# Minibinder design against a Vagococcus PadR family transcriptional regulator

Target sequence: MKENKKNNSQGRKRGRKVDSYLLLFLAKKDCYGGELVTMCEELIPNNQFDSAMVYRTLKKLGEESAIISSYKEVDTKMIRFYSMTEYGRTLLQECKKNVLSNIENLNFFLEEYEKLEE

Starting binder: SKMERIERLEDQFLRAEERVLERDARARAAYAASGDEELLRRNARRTRFAFAVVEDYYPMELSRVLSQ

Computed backbone of the complex, before any changes:
Amino acid sequence: MKENKKNNSQGRKRGRKVDSYLLLFLAKKDCYGGELVTMCEELIPNNQFDSAMVYRTLKKLGEESAIISSYKEVDTKMIRFYSMTEYGRTLLQECKKNVLSNIENLNFFLEEYEKLEE
Amino acid sequence: SKMERIERLEDQFLRAEERVLERDARARAAYAASGDEELLRRNARRTRFAFAVVEDYYPMELSRVLSQ
């Protein structure tokens, strides 16, 4: 039975990683939701974030006031864009710190593993 | 007024988004219970299409309102 691999219960942990990438992409420019999904698929190596994770995370970030939405006319269409707020920028800085910390932990694991091969 | 119409369209987007996310959550629960990988893949395609429709419909409605 494969459902116990925590794919469903781990979606929130992936969503937190999704937070970091969405804030990173929005720091570069305003984006619409479908654009962010495509950016995850095309730019993140080994991407596992699907549309539902992206939109769920955008909803959460909006509720936290880390991003806001607005409407822009592009050609003959009004498109819903997301923009990062100043608070969102502070969260992105914390994301960077967390990533650096995790890299240190992963390096420790690899070093200890190599000791087993001695 | 146009502002009231825009507010209604925003509410429609938020409600549609919520419904799509709820349907996705139910499909993931069904996957967790069955282990059916095809169900998970079909849900991912359906969910992406649903969001494309929501984004396309809402901008078109808003543009129509603003052009009046």

All structures and effects described here come from a prediction model, not from measurement, and real binding may differ.

## 1. T47Q/F51D

The first mutant, T47Q/F51D, came out far behind the starting design in the prediction. On the binder's second helix, T47 had rested against target A52, and F51 against target S51 and Y55. After the change, the model could not place the binder reliably. Swapping an aromatic ring for a carboxylate that is costly to bury was a plausible cause, although the longer glutamine may also have contributed.

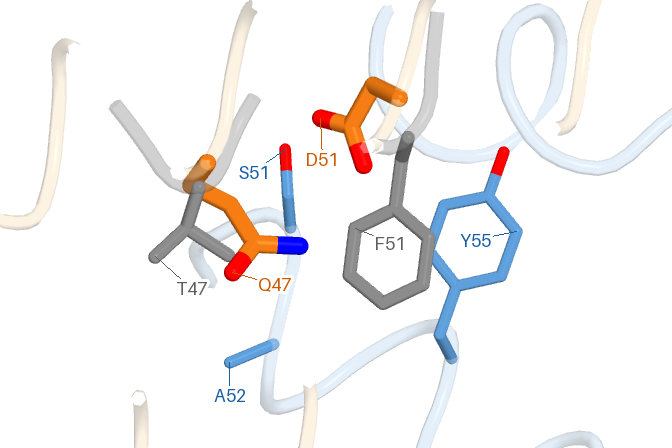
T47Q/F51D laid onto the earlier pose, with old side chains in gray, new ones in orange, and target S51, A52 and Y55 in blue. Here and below, any dashes link polar atoms that lie close in one sampled model; the text goes by what most predictions agree on, which may be fewer bonds.

## 2. L21K

Computed binding went down sharply with L21K. This leucine on the binder's first helix had lain against target A52 and R56, and the mutant had no dependable docking position. Lysine presumably fitted that spot less well, and it would have brought a positive charge close to the target's arginine.

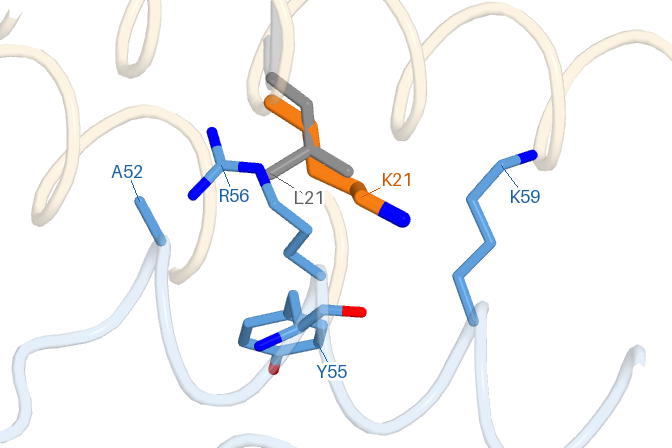
L21K superimposed on the earlier pose, near target A52, Y55, R56 and K59.

## 3. E10R

E10R was predicted to impair binding. From the first helix, binder E10 had reached the target's strands, making a hydrogen bond to Y71 and a salt bridge with R80. With arginine there, the binder's placement became uncertain. The charge reversal probably turned attraction to R80 into repulsion.

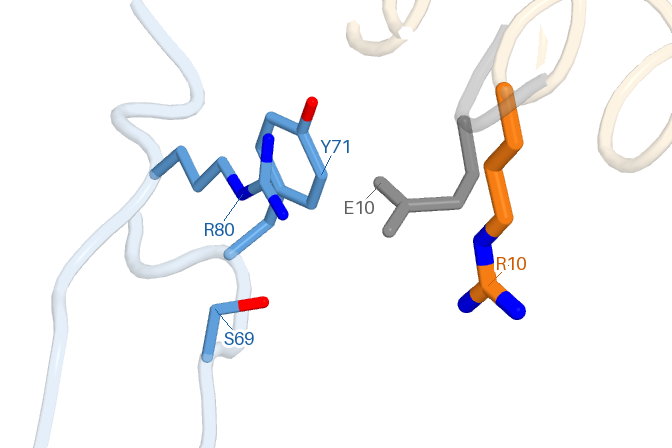
E10R with target S69, Y71 and R80.

## 4. E17K

For E17K, the predicted effect was strongly negative. Binder E17, on the first helix, had only grazed target Y55, K59 and Y82, yet the mutant no longer docked convincingly. The loss of such light contacts hardly explained this. More likely, the new positive charge was poorly tolerated near target K59.

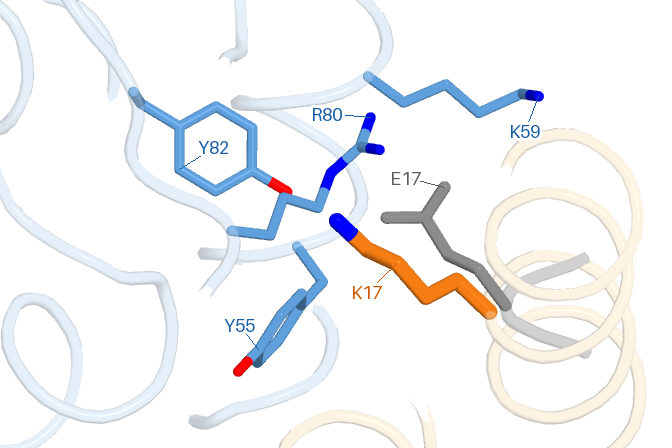
E17K overlaid on the earlier pose, among target Y55, K59, R80 and Y82.

## 5. L62V

L62V was expected to enhance affinity greatly, and this mutant became the incumbent. Late in the binder's second helix, L62 had leaned on target M78, whereas valine met target Y71. Binder P59 also gained contact with Y71, and binder R28 was no longer close to the like-charged target R56. The shorter hydrophobic side chain may have let the helix settle more snugly against the target's strands.

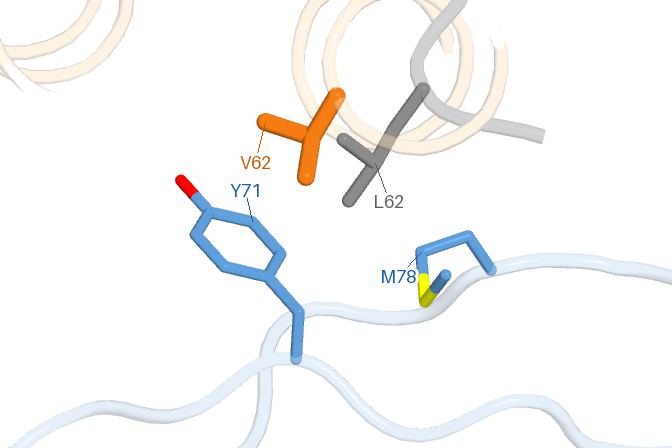
L62V beside target Y71 and M78.

## 6. E10N/F13Y/F51L

The triple mutant E10N/F13Y/F51L fell well behind the incumbent in the prediction. Binder N10 kept the hydrogen bond to target Y71 but gave up the salt bridge with R80. Y13 still lay against target R80, and L51 against target S51 and Y55.

Elsewhere, binder L21 gained contacts with target Y55 and R56, while binder R48 traded a hydrogen bond to target T38 for contact with S51. Binder E55 and P59 stopped pressing against target Y55 and Y71, respectively. The lost charge pair could have mattered, but this mutant could not separate the three mutations.

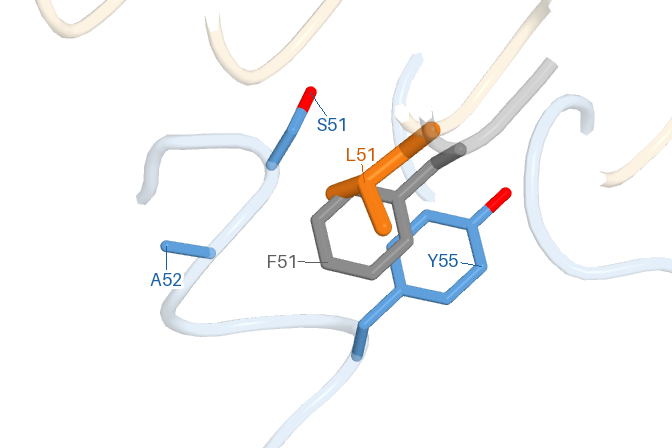
The F51L mutation with target S51, A52 and Y55.

## 7. F13Y

On its own, F13Y was predicted to impair binding severely. The ring, on the binder's first helix, lay against target R80 both before and after, and binder E10 even gained some packing with target Y71. The contacts therefore did not explain the drop, though the added hydroxyl may have been hard to accommodate. This mutation could have accounted for much of the previous mutant's decline.

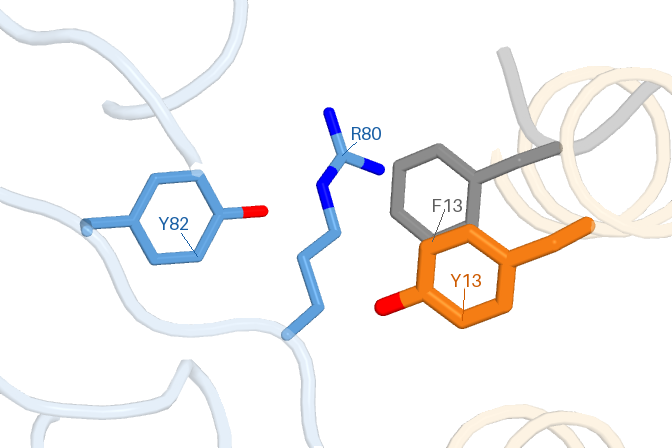
F13Y next to target R80 and Y82.

## 8. R28H/R48H

With R28H/R48H, computed binding went down by a wide margin. Binder R28 had formed a salt bridge with D50 in a target loop, but H28 found no lasting partner. On the second helix, R48 had made a hydrogen bond to target T38 and a salt bridge with E41; H48 bonded to target S51 instead. Binder T47 regained contact with target A52. Histidine is shorter than arginine and mostly neutral, so it probably could not serve the target's acidic residues, although the cost of each mutation remained unknown.

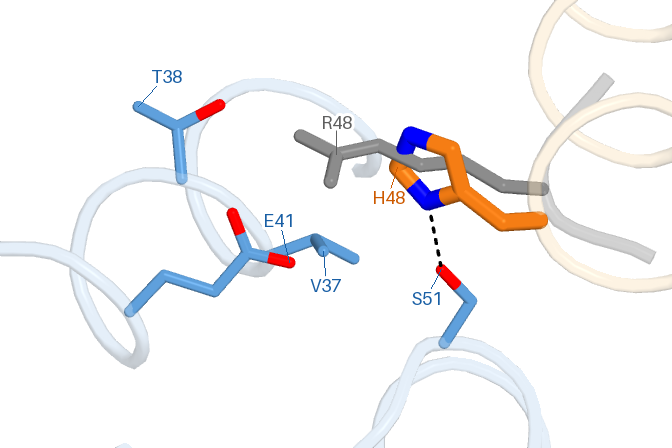
The R48H mutation amid target V37, T38, E41 and S51.

## 9. F13Y/F51L/P59G

F13Y/F51L/P59G was expected to reduce affinity substantially. Binder Y13 and L51 kept the partners of the residues they replaced. P59 had nestled against target Y71, M78 and I79, whereas glycine only brushed Y71 and M78. Hydrogen bonds from binder E10 to target Y71, R48 to T38, and E55 to the G33 backbone disappeared, while binder L21 and R48 made new contacts with target R56 and S51. Since F13Y had been so costly alone, the result said little about either accompanying mutation.

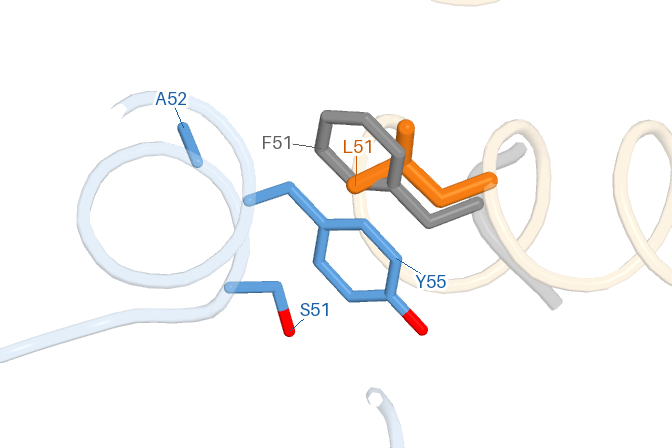
F51L in this mutant, facing target S51, A52 and Y55.

## 10. T47S/S63V

The predicted effect of T47S/S63V was heavily negative. In the incumbent, binder T47 had made only faint contact with target A52, and S63 had sat against target M78. The mutant could not be positioned with confidence. Branched valine might have crowded M78, and serine might have weakened local packing, but the contacts did not identify a cause.

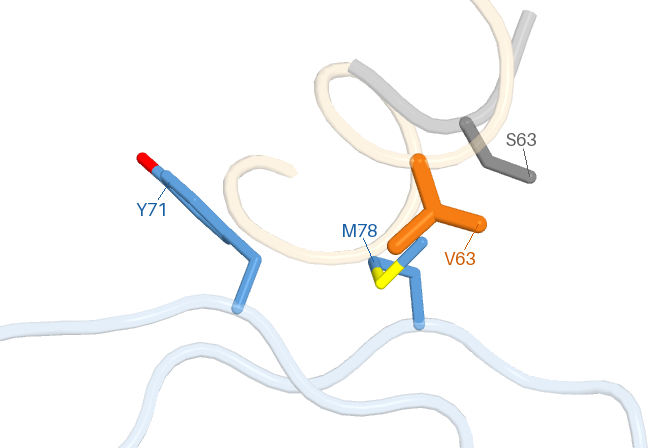
S63V laid onto the earlier pose, close to target Y71 and M78.

## 11. E55S

E55S left the design far behind in the prediction. From the second helix, binder E55 had hydrogen-bonded to the backbone of target G33 and G34 and to Y55, while also lying against G33 and Y55. With serine, no trustworthy complex emerged. That side chain was probably too short to supply either the polar bonds or the packing, and it lacked glutamate's charge.

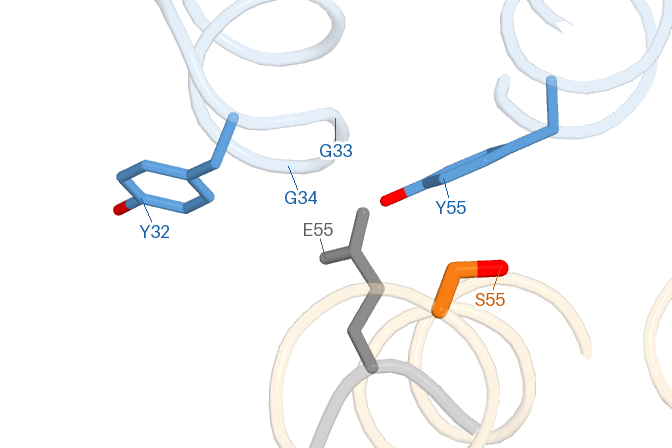
E55S with target Y32, G33, G34 and Y55.

## 12. Y58F

Y58F left computed binding essentially unchanged, and the incumbent kept its tyrosine. Neither residue at this position on the binder's second helix had a persistent contact with the target, so the hydroxyl apparently contributed little to the interface.

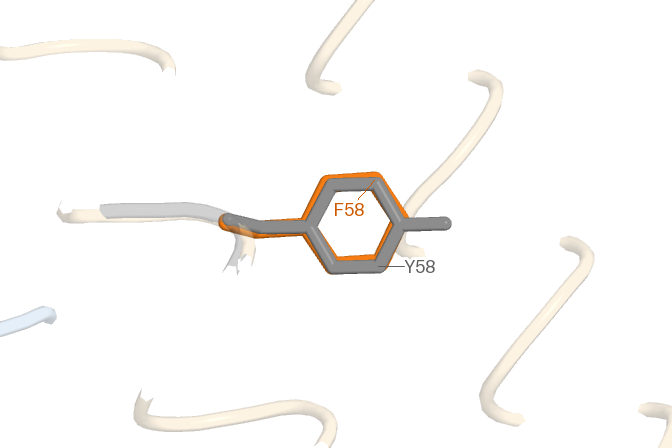
Y58F, with no target residue near enough to be drawn.

## 13. D24E/F51Y

A large drop in computed binding followed D24E/F51Y. Binder D24 had rested against target A52, and F51 against target S51 and Y55; the mutant's binding mode was unresolved. Both mutations preserved the general chemistry but lengthened the side chain. There may have been little spare room against this target helix, though either mutation could have been responsible.

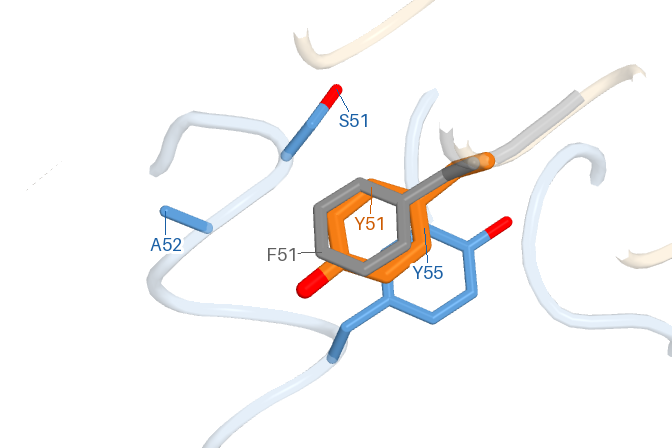
F51Y superimposed on the earlier pose, by target S51, A52 and Y55.

## 14. L21I/T47S/V62P

L21I/T47S/V62P was predicted to impair binding considerably. The incumbent's L21 had contacted target A52 and R56, T47 had skimmed A52, and V62 had met Y71. The model found no reliable arrangement for the mutant. Proline could have distorted the second helix, and isoleucine branches closer to the backbone than leucine, which may have spoiled the fit. T47S had also appeared in an earlier unfavorable mutant, but was never tested alone.

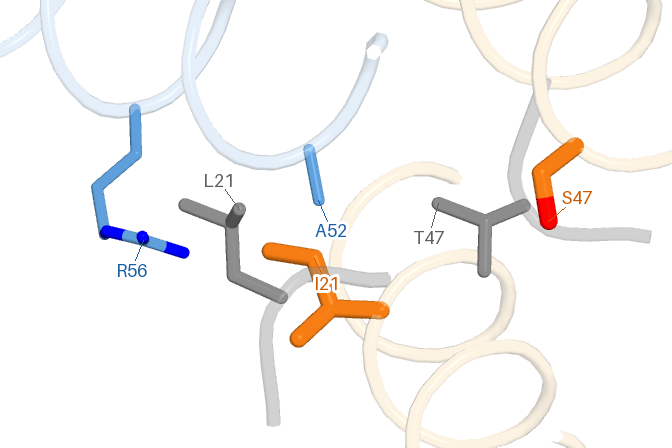
L21I and T47S with target A52 and R56.

## 15. E17M/S63G

E17M/S63G came out ahead in the prediction and became the incumbent, joining L62V. Where binder E17 had only grazed the target, methionine settled against target Y55. G63 retained just a trace of serine's contact with target M78. Binder R48 also gained contact with target S51, and F51 with A52.

A flexible, nonpolar side chain plausibly suited the Y55 ring while avoiding the charge conflict suspected for E17K. Glycine may instead have helped by making room near M78, so the gain belonged to the pair.

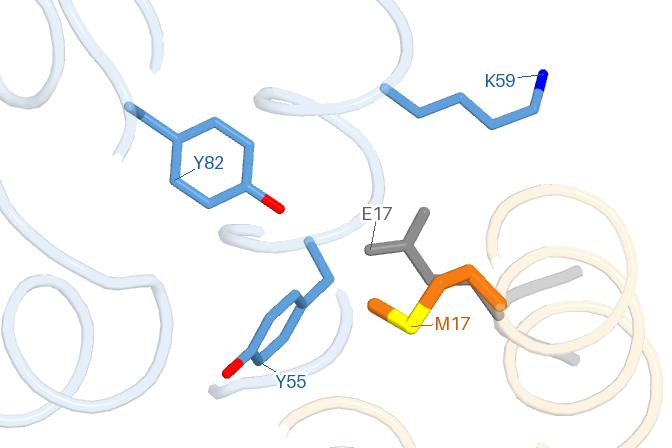
The E17M mutation among target Y55, K59 and Y82.

## 16. F13L/E55A/D56H

For F13L/E55A/D56H, computed binding went down steeply. Binder F13 had lain against target R80, E55 had engaged target G33, G34 and Y55, and D56 had formed a salt bridge with target K77. The mutant's position on the target was indeterminate. Given the result for E55S, shortening E55 to alanine could have been enough, leaving the other mutations' effects unclear.

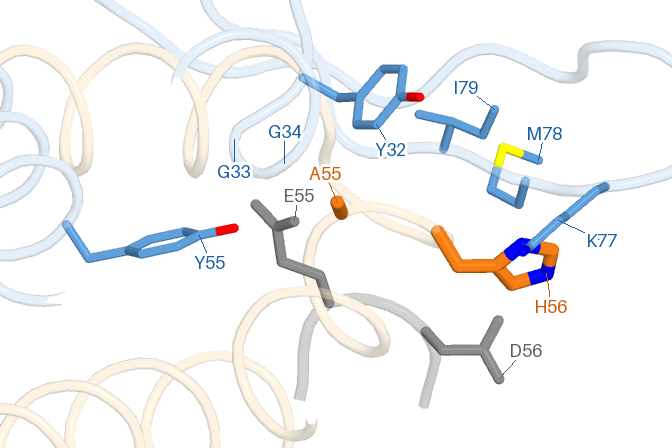
E55A and D56H overlaid on the earlier pose, near target G33, G34, Y55 and K77.

## 17. E10M/D56A/L66D

E10M/D56A/L66D was expected to reduce affinity markedly. It removed the binder carboxylates that had paired with target R80 and K77, along with the group that bonded to Y71. It also put a charge at binder position 66, where leucine had lightly touched target M78. No credible docking remained. The weaker charge complementarity was a reasonable explanation, but no single mutation could be blamed.

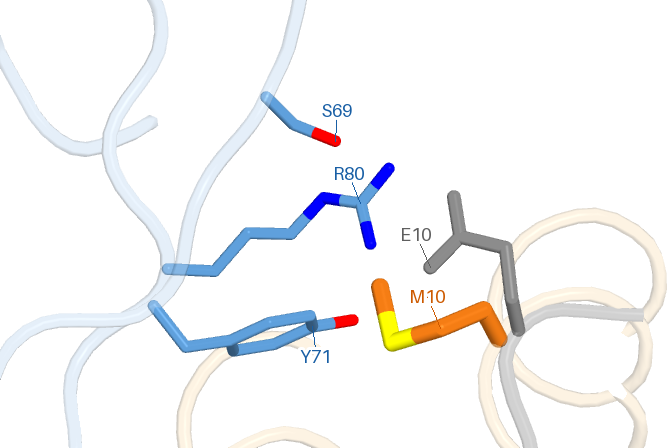
E10M laid onto the earlier pose, with target S69, Y71 and R80.

## 18. E10N/E55S/D56N

The predicted effect of E10N/E55S/D56N was again strongly negative. The binder adopted a different pose, in which none of the new residues kept a consistent hold on the target. The original acids had engaged target Y71 and R80, the G33/G34 backbone and Y55, and K77, respectively. Neutral polar groups apparently could not maintain that arrangement, although E55S had already been very costly by itself.

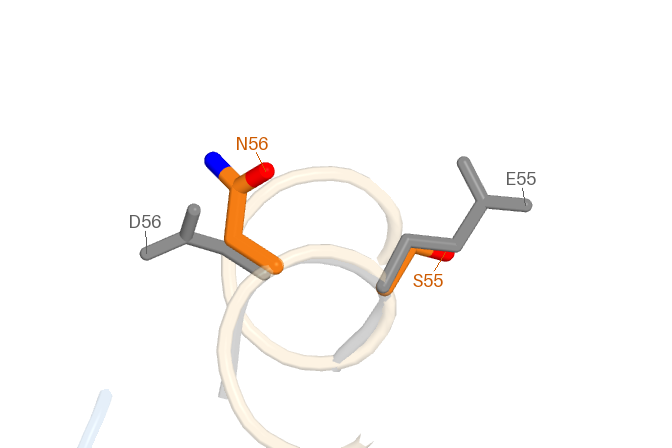
E55S and D56N, with the old binder laid onto the new pose and no target residue within drawing range.

## 19. E10D/A44R/P59G

E10D/A44R/P59G was predicted to improve binding and replaced the incumbent. Binder D10 kept the salt bridge with target R80 but lost the hydrogen bond to Y71. On the second helix, A44 had scarcely reached target S51, whereas R44 lay against target D50. Opposite charges may have helped there, although no salt bridge was seen.

G59 gave up most of proline's contact with target Y71, M78 and I79, while binder V62 and L66 closed onto M78, perhaps because the helix could shift. Binder E55 lost its interactions with target G33 and G34, suggesting that these were dispensable in this setting. The individual contributions of the mutations were not resolved.

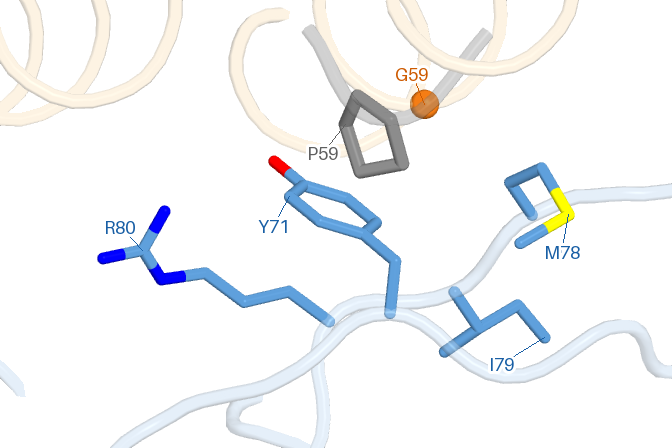
The P59G mutation beside target Y71, M78, I79 and R80.

## The final design

This last mutant was the best overall, carrying E10D/E17M/A44R/P59G/L62V/S63G. It came out far ahead of the starting design in the prediction, with a confidently modelled interface.

Final binder: SKMERIERLDDQFLRAMERVLERDARARAAYAASGDEELLRRNRRRTRFAFAVVEDYYGMEVGRVLSQ

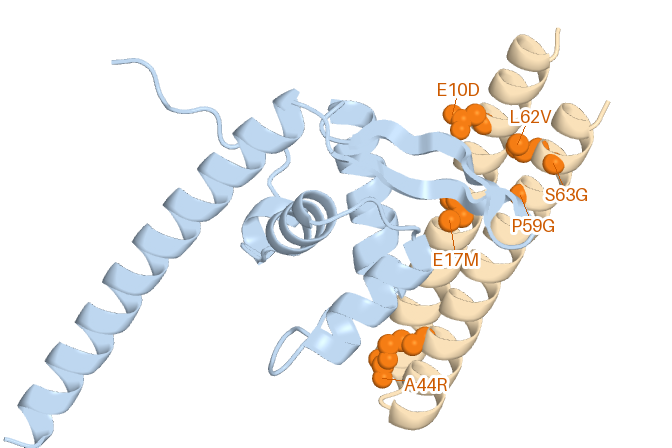
The whole final complex, with the target in pale blue, the binder in pale orange, and side chains that differ from the start as orange spheres.

## What this target wants from a binder

The predictions favored nonpolar side chains against target S51, A52, Y55 and R56, supplied by binder M17, L21 and F51. Lysine at binder position 17 or 21 was strongly disfavored. Every mutant that replaced F51 fell behind, though always with other mutations present. Binder E55 was favored over serine, and it still bonded to and lay against target Y55 in the final model.

On the target's strands, the predictions favored an acid at binder position 10 to pair with R80, and phenylalanine over tyrosine at position 13. Target Y71 and M78 were best served by the compact V62, with L66 also covering M78. Glycines at positions 59 and 63 appeared in improved mutants but were not shown to help individually.

The favored designs also matched the surrounding charges: binder R28 and R44 met target D50, R48 met E41 and T38, and the unmutated E18 met K59. The changes to avoid, according to the predictions, were adding positive charge near target R56, K59 or R80, shortening E55, and replacing R28 and R48 together with histidine.